# Shaping a nanobody against the antitoxin PezA

A phenylalanine on a helix of the bacterial antitoxin PezA sits among three side chains of the starting nanobody, two phenylalanines and a proline. We explore this interface by testing each mutant against the working design, the best one so far. All structures and binding effects here are computed predictions, not laboratory measurements.

PezA target: MNERLKQLRKELNMKQGDFATALSISQGHLSDIENNRKEVSDRVISICSLKFNVNEEWLRTGNGEMFNPMSEDEELDLYVGRISGGADEFKKNLIKTLCKLSEDEWDVLKKIISEMK

Starting nanobody: QVQLVESGGGLVQTGGSLRLSCAASGRSISRYDMGWFRQAPGKEREFVSSITALKGSTFYANSVKGRFTISRDNAKNTVYLQMNSLKAEDTAVYYCAAKFRSPVPAFSDSKYTYWGQGTQVTVSS

Numbering runs sequentially along each chain, not by an antibody scheme. Replacements are always in the nanobody, and target residues are labelled PezA.

## CDR3 between PezA Phe52 and Arg82

The first mutant is Arg27→Phe/Thr58→Phe/Pro105→Trp. Arg27 hydrogen-bonds to the backbone of PezA Ser84, Thr58 grazes PezA Lys51, and Pro105 rests on PezA Phe52. Predicted binding is far worse than for the starting design. No reliable pose emerges, and any of the three new aromatics could be responsible.

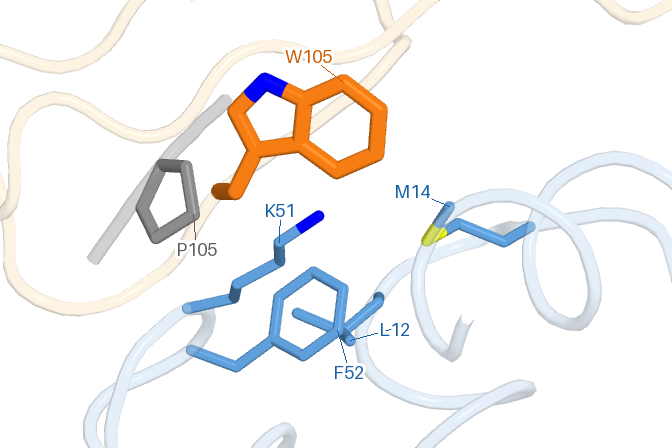
Pro105→Trp near PezA Leu12, Met14, Lys51 and Phe52, with the old side chain gray, the new one orange and target residues blue. These views use one predicted model apiece and draw its polar contacts as dashes; the text counts only contacts that most of the models share.

Ser102→Thr/Pro103→Arg alters a serine that brushes PezA Leu78 and Arg82 and a proline lying against PezA Met70. Binding is expected to fall sharply, and the complex cannot be placed with confidence. Trading a rigid ring for a long, charged chain may unsettle the loop, though the threonine could also contribute.

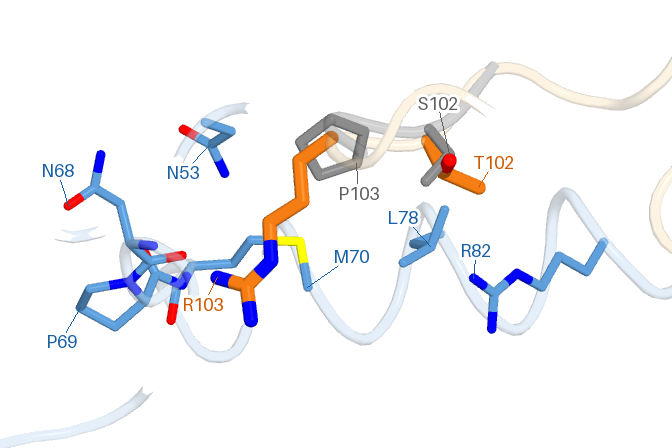
Ser102→Thr/Pro103→Arg, laid onto the earlier pose, near PezA Asn53, Met70, Leu78 and Arg82.

Pro105→Tyr changes only the proline on PezA Phe52. The prediction is a large regression, with no dependable pose. Both tyrosine and the earlier tryptophan add bulk and remove proline's backbone constraint, suggesting that this spot needs a compact, rigid residue.

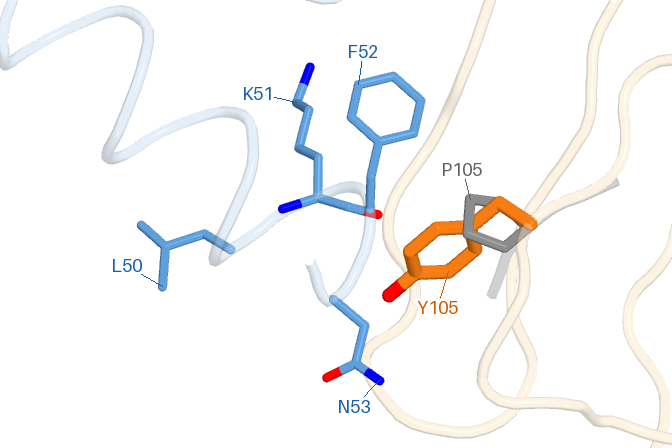
Pro105→Tyr, laid onto the earlier pose, near PezA Leu50, Lys51, Phe52 and Asn53.

Phe100→Tyr adds a hydroxyl to a ring that lies on PezA Gly81. Modelled binding is better, and this becomes the working design. The ring now reaches PezA Arg82 as well. Glycine leaves a helix surface open to a flat ring, and the wider contact probably explains the gain.

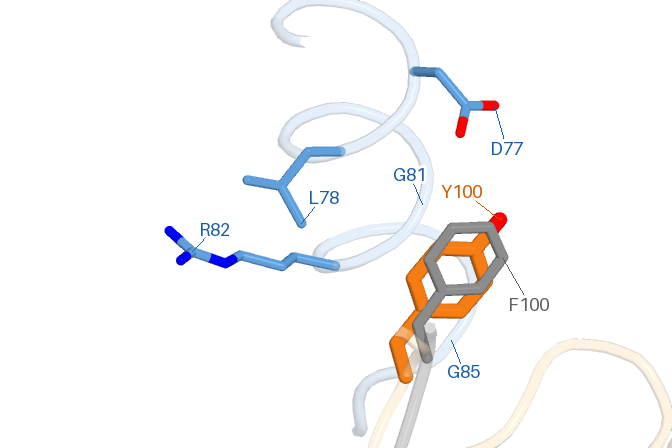
Phe100→Tyr beside PezA Leu78, Gly81 and Arg82.

In Arg101→Ser/Phe107→Trp, the arginine starts out in a salt bridge with PezA Asp77, and the phenylalanine nestles among PezA Leu12, Met14 and Phe52. Binding is expected to drop steeply from the working design, and no trustworthy pose remains. The lost charge pair, crowding of the hydrophobic patch, or both may be to blame.

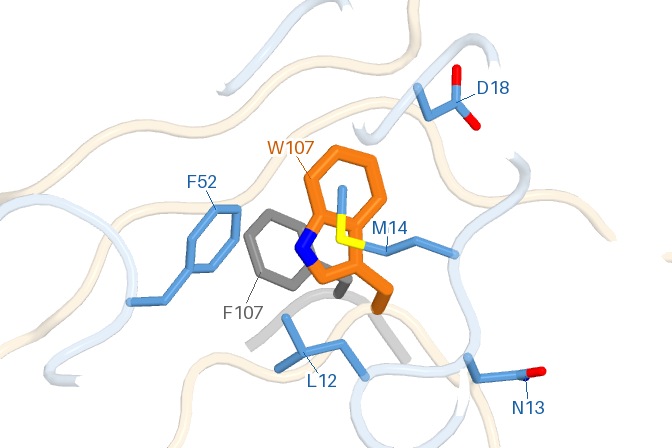
Phe107→Trp among PezA Leu12, Met14 and Phe52.

Arg27→Trp/Tyr100→Ile/Pro103→Arg replaces the residues that contact PezA's Ser84 backbone, its Gly81 and Arg82, and its Met70, respectively. This is a large predicted setback. The pose is uncertain, so the three effects cannot be separated.

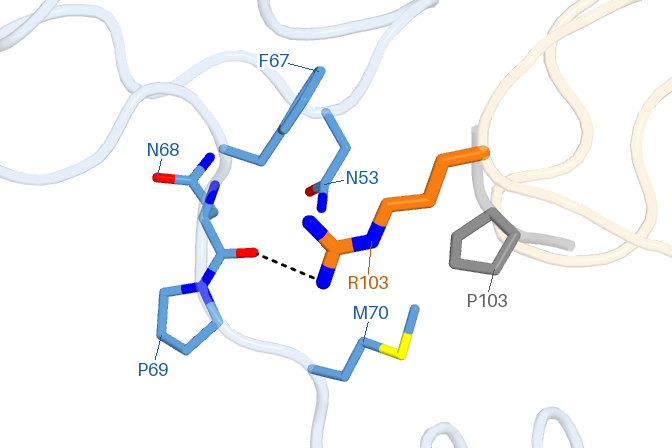
Pro103→Arg near PezA Asn53, Phe67 and Met70.

## Contacts around PezA Asn13, Ala22 and Asp77

Phe59→Tyr/Ser108→Tyr/Tyr114→Asn spans the interface. Phe59 sits against PezA Ala22, Lys51 and Phe52, Ser108 hydrogen-bonds to PezA Asn13, and Tyr114 covers PezA Gly85 while bonding to the backbone there and at PezA Gly86. Computed binding is much worse, with no convincing arrangement of the partners. Disturbing three separate contacts may simply be too much.

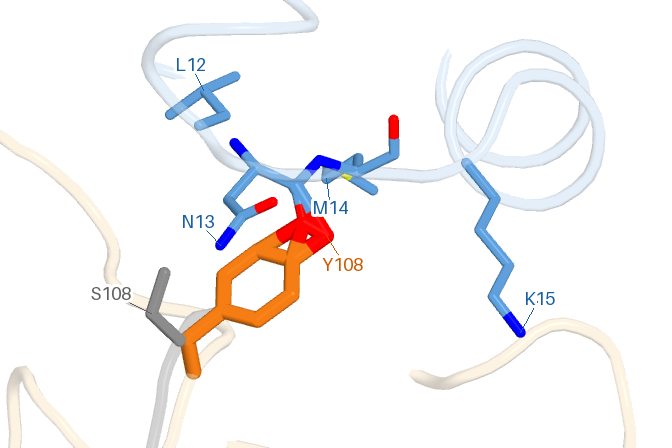
Ser108→Tyr near PezA Leu12, Asn13, Met14 and Lys15.

Arg101→Ser now tests, by itself, the arginine paired with PezA Asp77. Binding is expected to decrease. The serine only skims PezA Leu78, and a new contact between Arg27 and PezA Gly85 apparently cannot make up for the missing salt bridge in this pose.

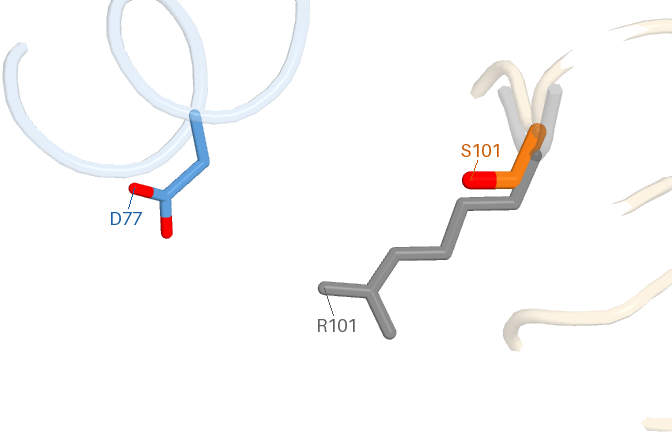
Arg101→Ser beside PezA Asp77.

Arg31→Ser/Tyr100→Phe/Pro103→Arg changes an arginine that grazes PezA Asp77, the ring on PezA Gly81 and Arg82, and the proline on PezA Met70. The prediction is a major step back, without a credible pose. Arg103 is common to three mutants that lose the pose, which makes it a suspect, although it is never tested alone.

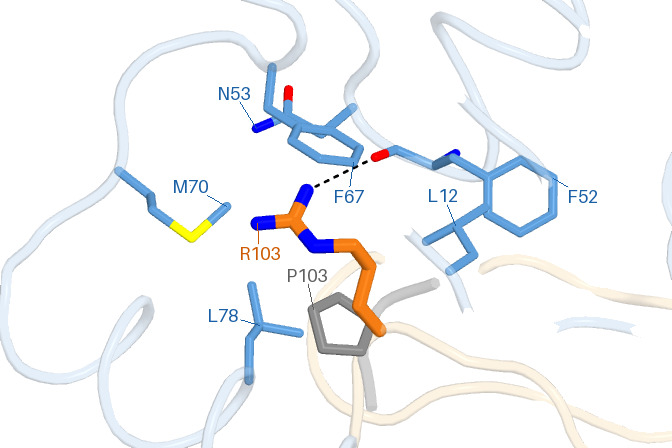
Pro103→Arg near PezA Asn53, Phe67, Met70 and Leu78.

Arg31→Met/Tyr100→Pro revisits the light touch on PezA Asp77 and the packing on PezA Gly81 and Arg82. Predicted binding is worse. Met31 just reaches PezA Gly81, and Pro100 makes no lasting contact. Thr58 gains a backbone hydrogen bond to PezA Lys51, but Lys55 loses its bond to PezA Leu50 and Tyr114 loses part of its hold on PezA Gly85 and Gly86. Removing the aromatic ring plausibly loosens this side of the interface.

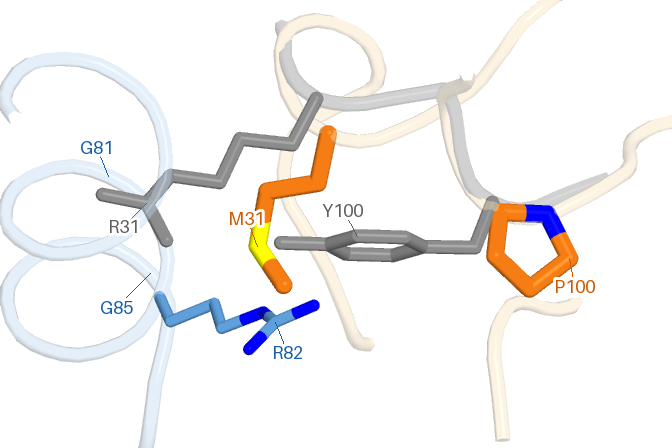
Arg31→Met/Tyr100→Pro near PezA Gly81, Arg82 and Gly85, with the old nanobody laid onto the new pose.

## CDR2 and the neighbouring helices

Phe59→Gln puts a polar side chain in place of the ring against PezA Ala22, Lys51 and Phe52. Binding is expected to weaken greatly, and no well-defined pose is found. This patch, probably including the lysine's hydrocarbon stem, seems to need a nonpolar partner.

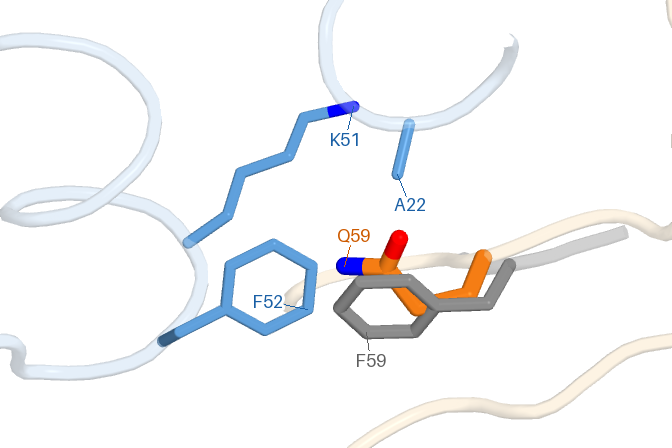
Phe59→Gln beside PezA Ala22, Lys51 and Phe52.

In Thr52→Trp/Thr58→Ile/Arg101→Ser, the nanobody's Thr52 has no persistent contact, Thr58 brushes PezA Lys51, and Arg101 pairs with PezA Asp77. The result is a predicted improvement, and all three replacements enter the working design.

The pose shifts. Trp52 lies on PezA Phe52 and Asn53, the Ile58 backbone hydrogen-bonds to PezA Lys51, and Ser101 grazes PezA Leu78. Arg31 gains packing on PezA Leu78 and Gly81, as does Leu54 on PezA Met70. Meanwhile, Arg27 and Lys55 lose their bonds to the PezA backbone, and Tyr100 leaves PezA Gly81. Since Ser101 alone is unfavorable, the CDR2 pair probably supplies the gain, perhaps by burying more surface under the tryptophan.

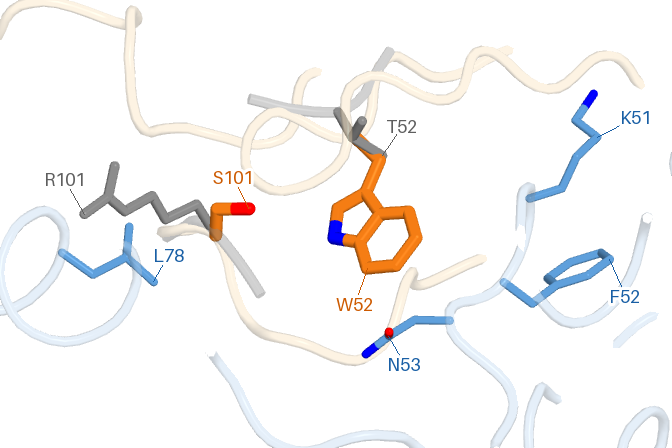
Thr52→Trp and Arg101→Ser near PezA Lys51, Phe52, Asn53 and Leu78, with the old nanobody laid onto the new pose.

Ser57→Trp/Tyr100→Trp enlarges two residues. Ser57 touches PezA Lys51 and hydrogen-bonds to its backbone, and Tyr100 now does the same with PezA Leu78 and Arg82. Modelled binding is far worse, and the pose is no longer reliable. Either tryptophan could be too large for these close backbone contacts.

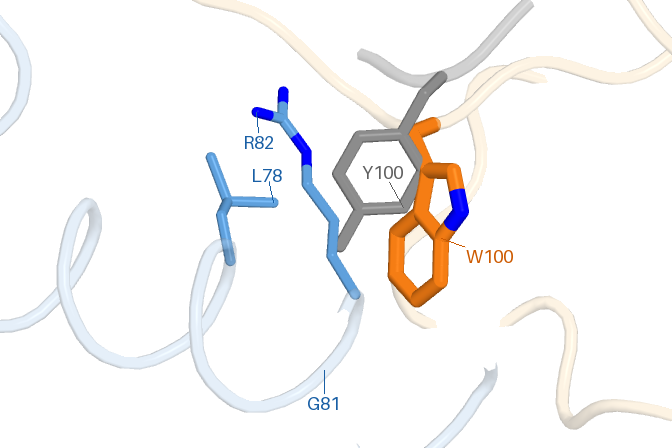
Tyr100→Trp beside PezA Leu78, Gly81 and Arg82.

Leu54→Ser/Ser57→Ala trims the leucine against PezA Met70, Glu74 and Leu78 and the serine bonded to PezA Lys51. Binding is expected to decline steeply, with no secure pose. Losing nonpolar packing together with a hydrogen-bonding hydroxyl is a likely cause, but their shares are unknown.

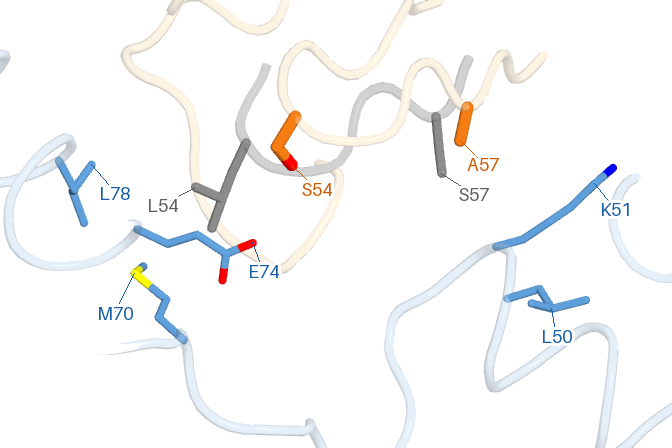
Leu54→Ser/Ser57→Ala near PezA Lys51, Met70, Glu74 and Leu78.

Ile29→Leu/Tyr100→Phe pairs a CDR1 residue that has no stable target contact with the tyrosine that packs and hydrogen-bonds at PezA Leu78 and Arg82. The prediction is an improvement, and both replacements are kept. Phe100 gives up the hydrogen bonds but lies against PezA Leu78, Tyr79 and Arg82. Leu29 stays off the target, while its neighbour Ser28 now touches PezA Gly85 and bonds to it backbone to backbone. Leu54 loses PezA Leu78, and Ile58 loses its bond to PezA Lys51. The shifted pose may suit a plain ring, or Leu29 may reshape CDR1; the pair does not tell us which.

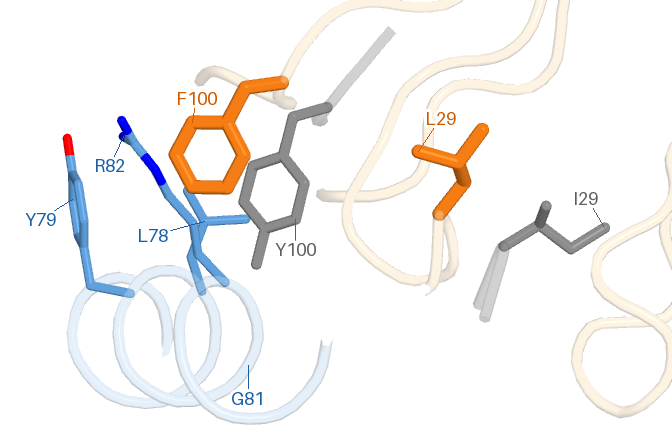
Ile29→Leu/Tyr100→Phe, with PezA Leu78, Tyr79, Gly81 and Arg82 drawn.

## What PezA asks of a binder

This last mutant is the best overall, with a confidently modelled interface and far better predicted binding than the start. It carries Ile29→Leu/Thr52→Trp/Thr58→Ile/Arg101→Ser, and position 100 is back to phenylalanine.

Final nanobody: QVQLVESGGGLVQTGGSLRLSCAASGRSLSRYDMGWFRQAPGKEREFVSSIWALKGSIFYANSVKGRFTISRDNAKNTVYLQMNSLKAEDTAVYYCAAKFSSPVPAFSDSKYTYWGQGTQVTVSS

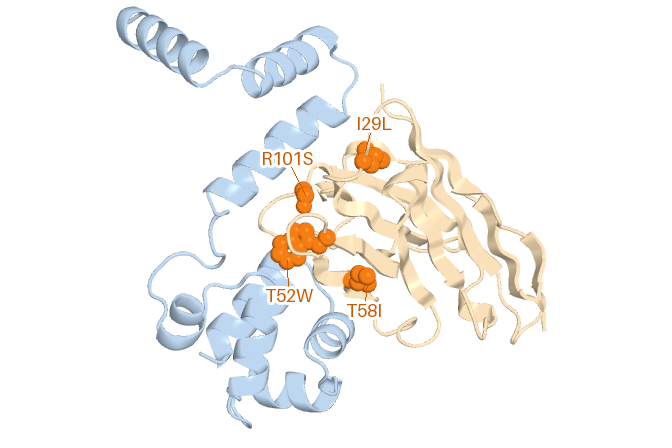
The final complex, with PezA pale blue, the nanobody pale orange and the side chains that differ from the start as orange spheres.

The predictions favor a nonpolar cluster around PezA Phe52: aromatic rings at nanobody positions 52, 59 and 107, and a compact proline at 105. Along the PezA helix bearing Leu78 and Arg82, they favor a six-membered aromatic ring at 100, with the value of a hydroxyl apparently depending on its surroundings. They also support keeping Leu54 and Pro103 against PezA Met70, and a small hydrogen-bonding serine at 57, though these are only changed in combination.

Charge pairs complete the final model, joining Arg31 to PezA Asp77, Lys55 to PezA Glu74 and Glu46 to PezA Lys15. The clearest things to avoid are a bulky aromatic at 105, a polar replacement for Phe59, and removing Arg101 without compensating changes. Arginine at 103 also looks risky. In these predictions, added bulk is best placed where a small residue is not yet touching the target, as at nanobody position 52.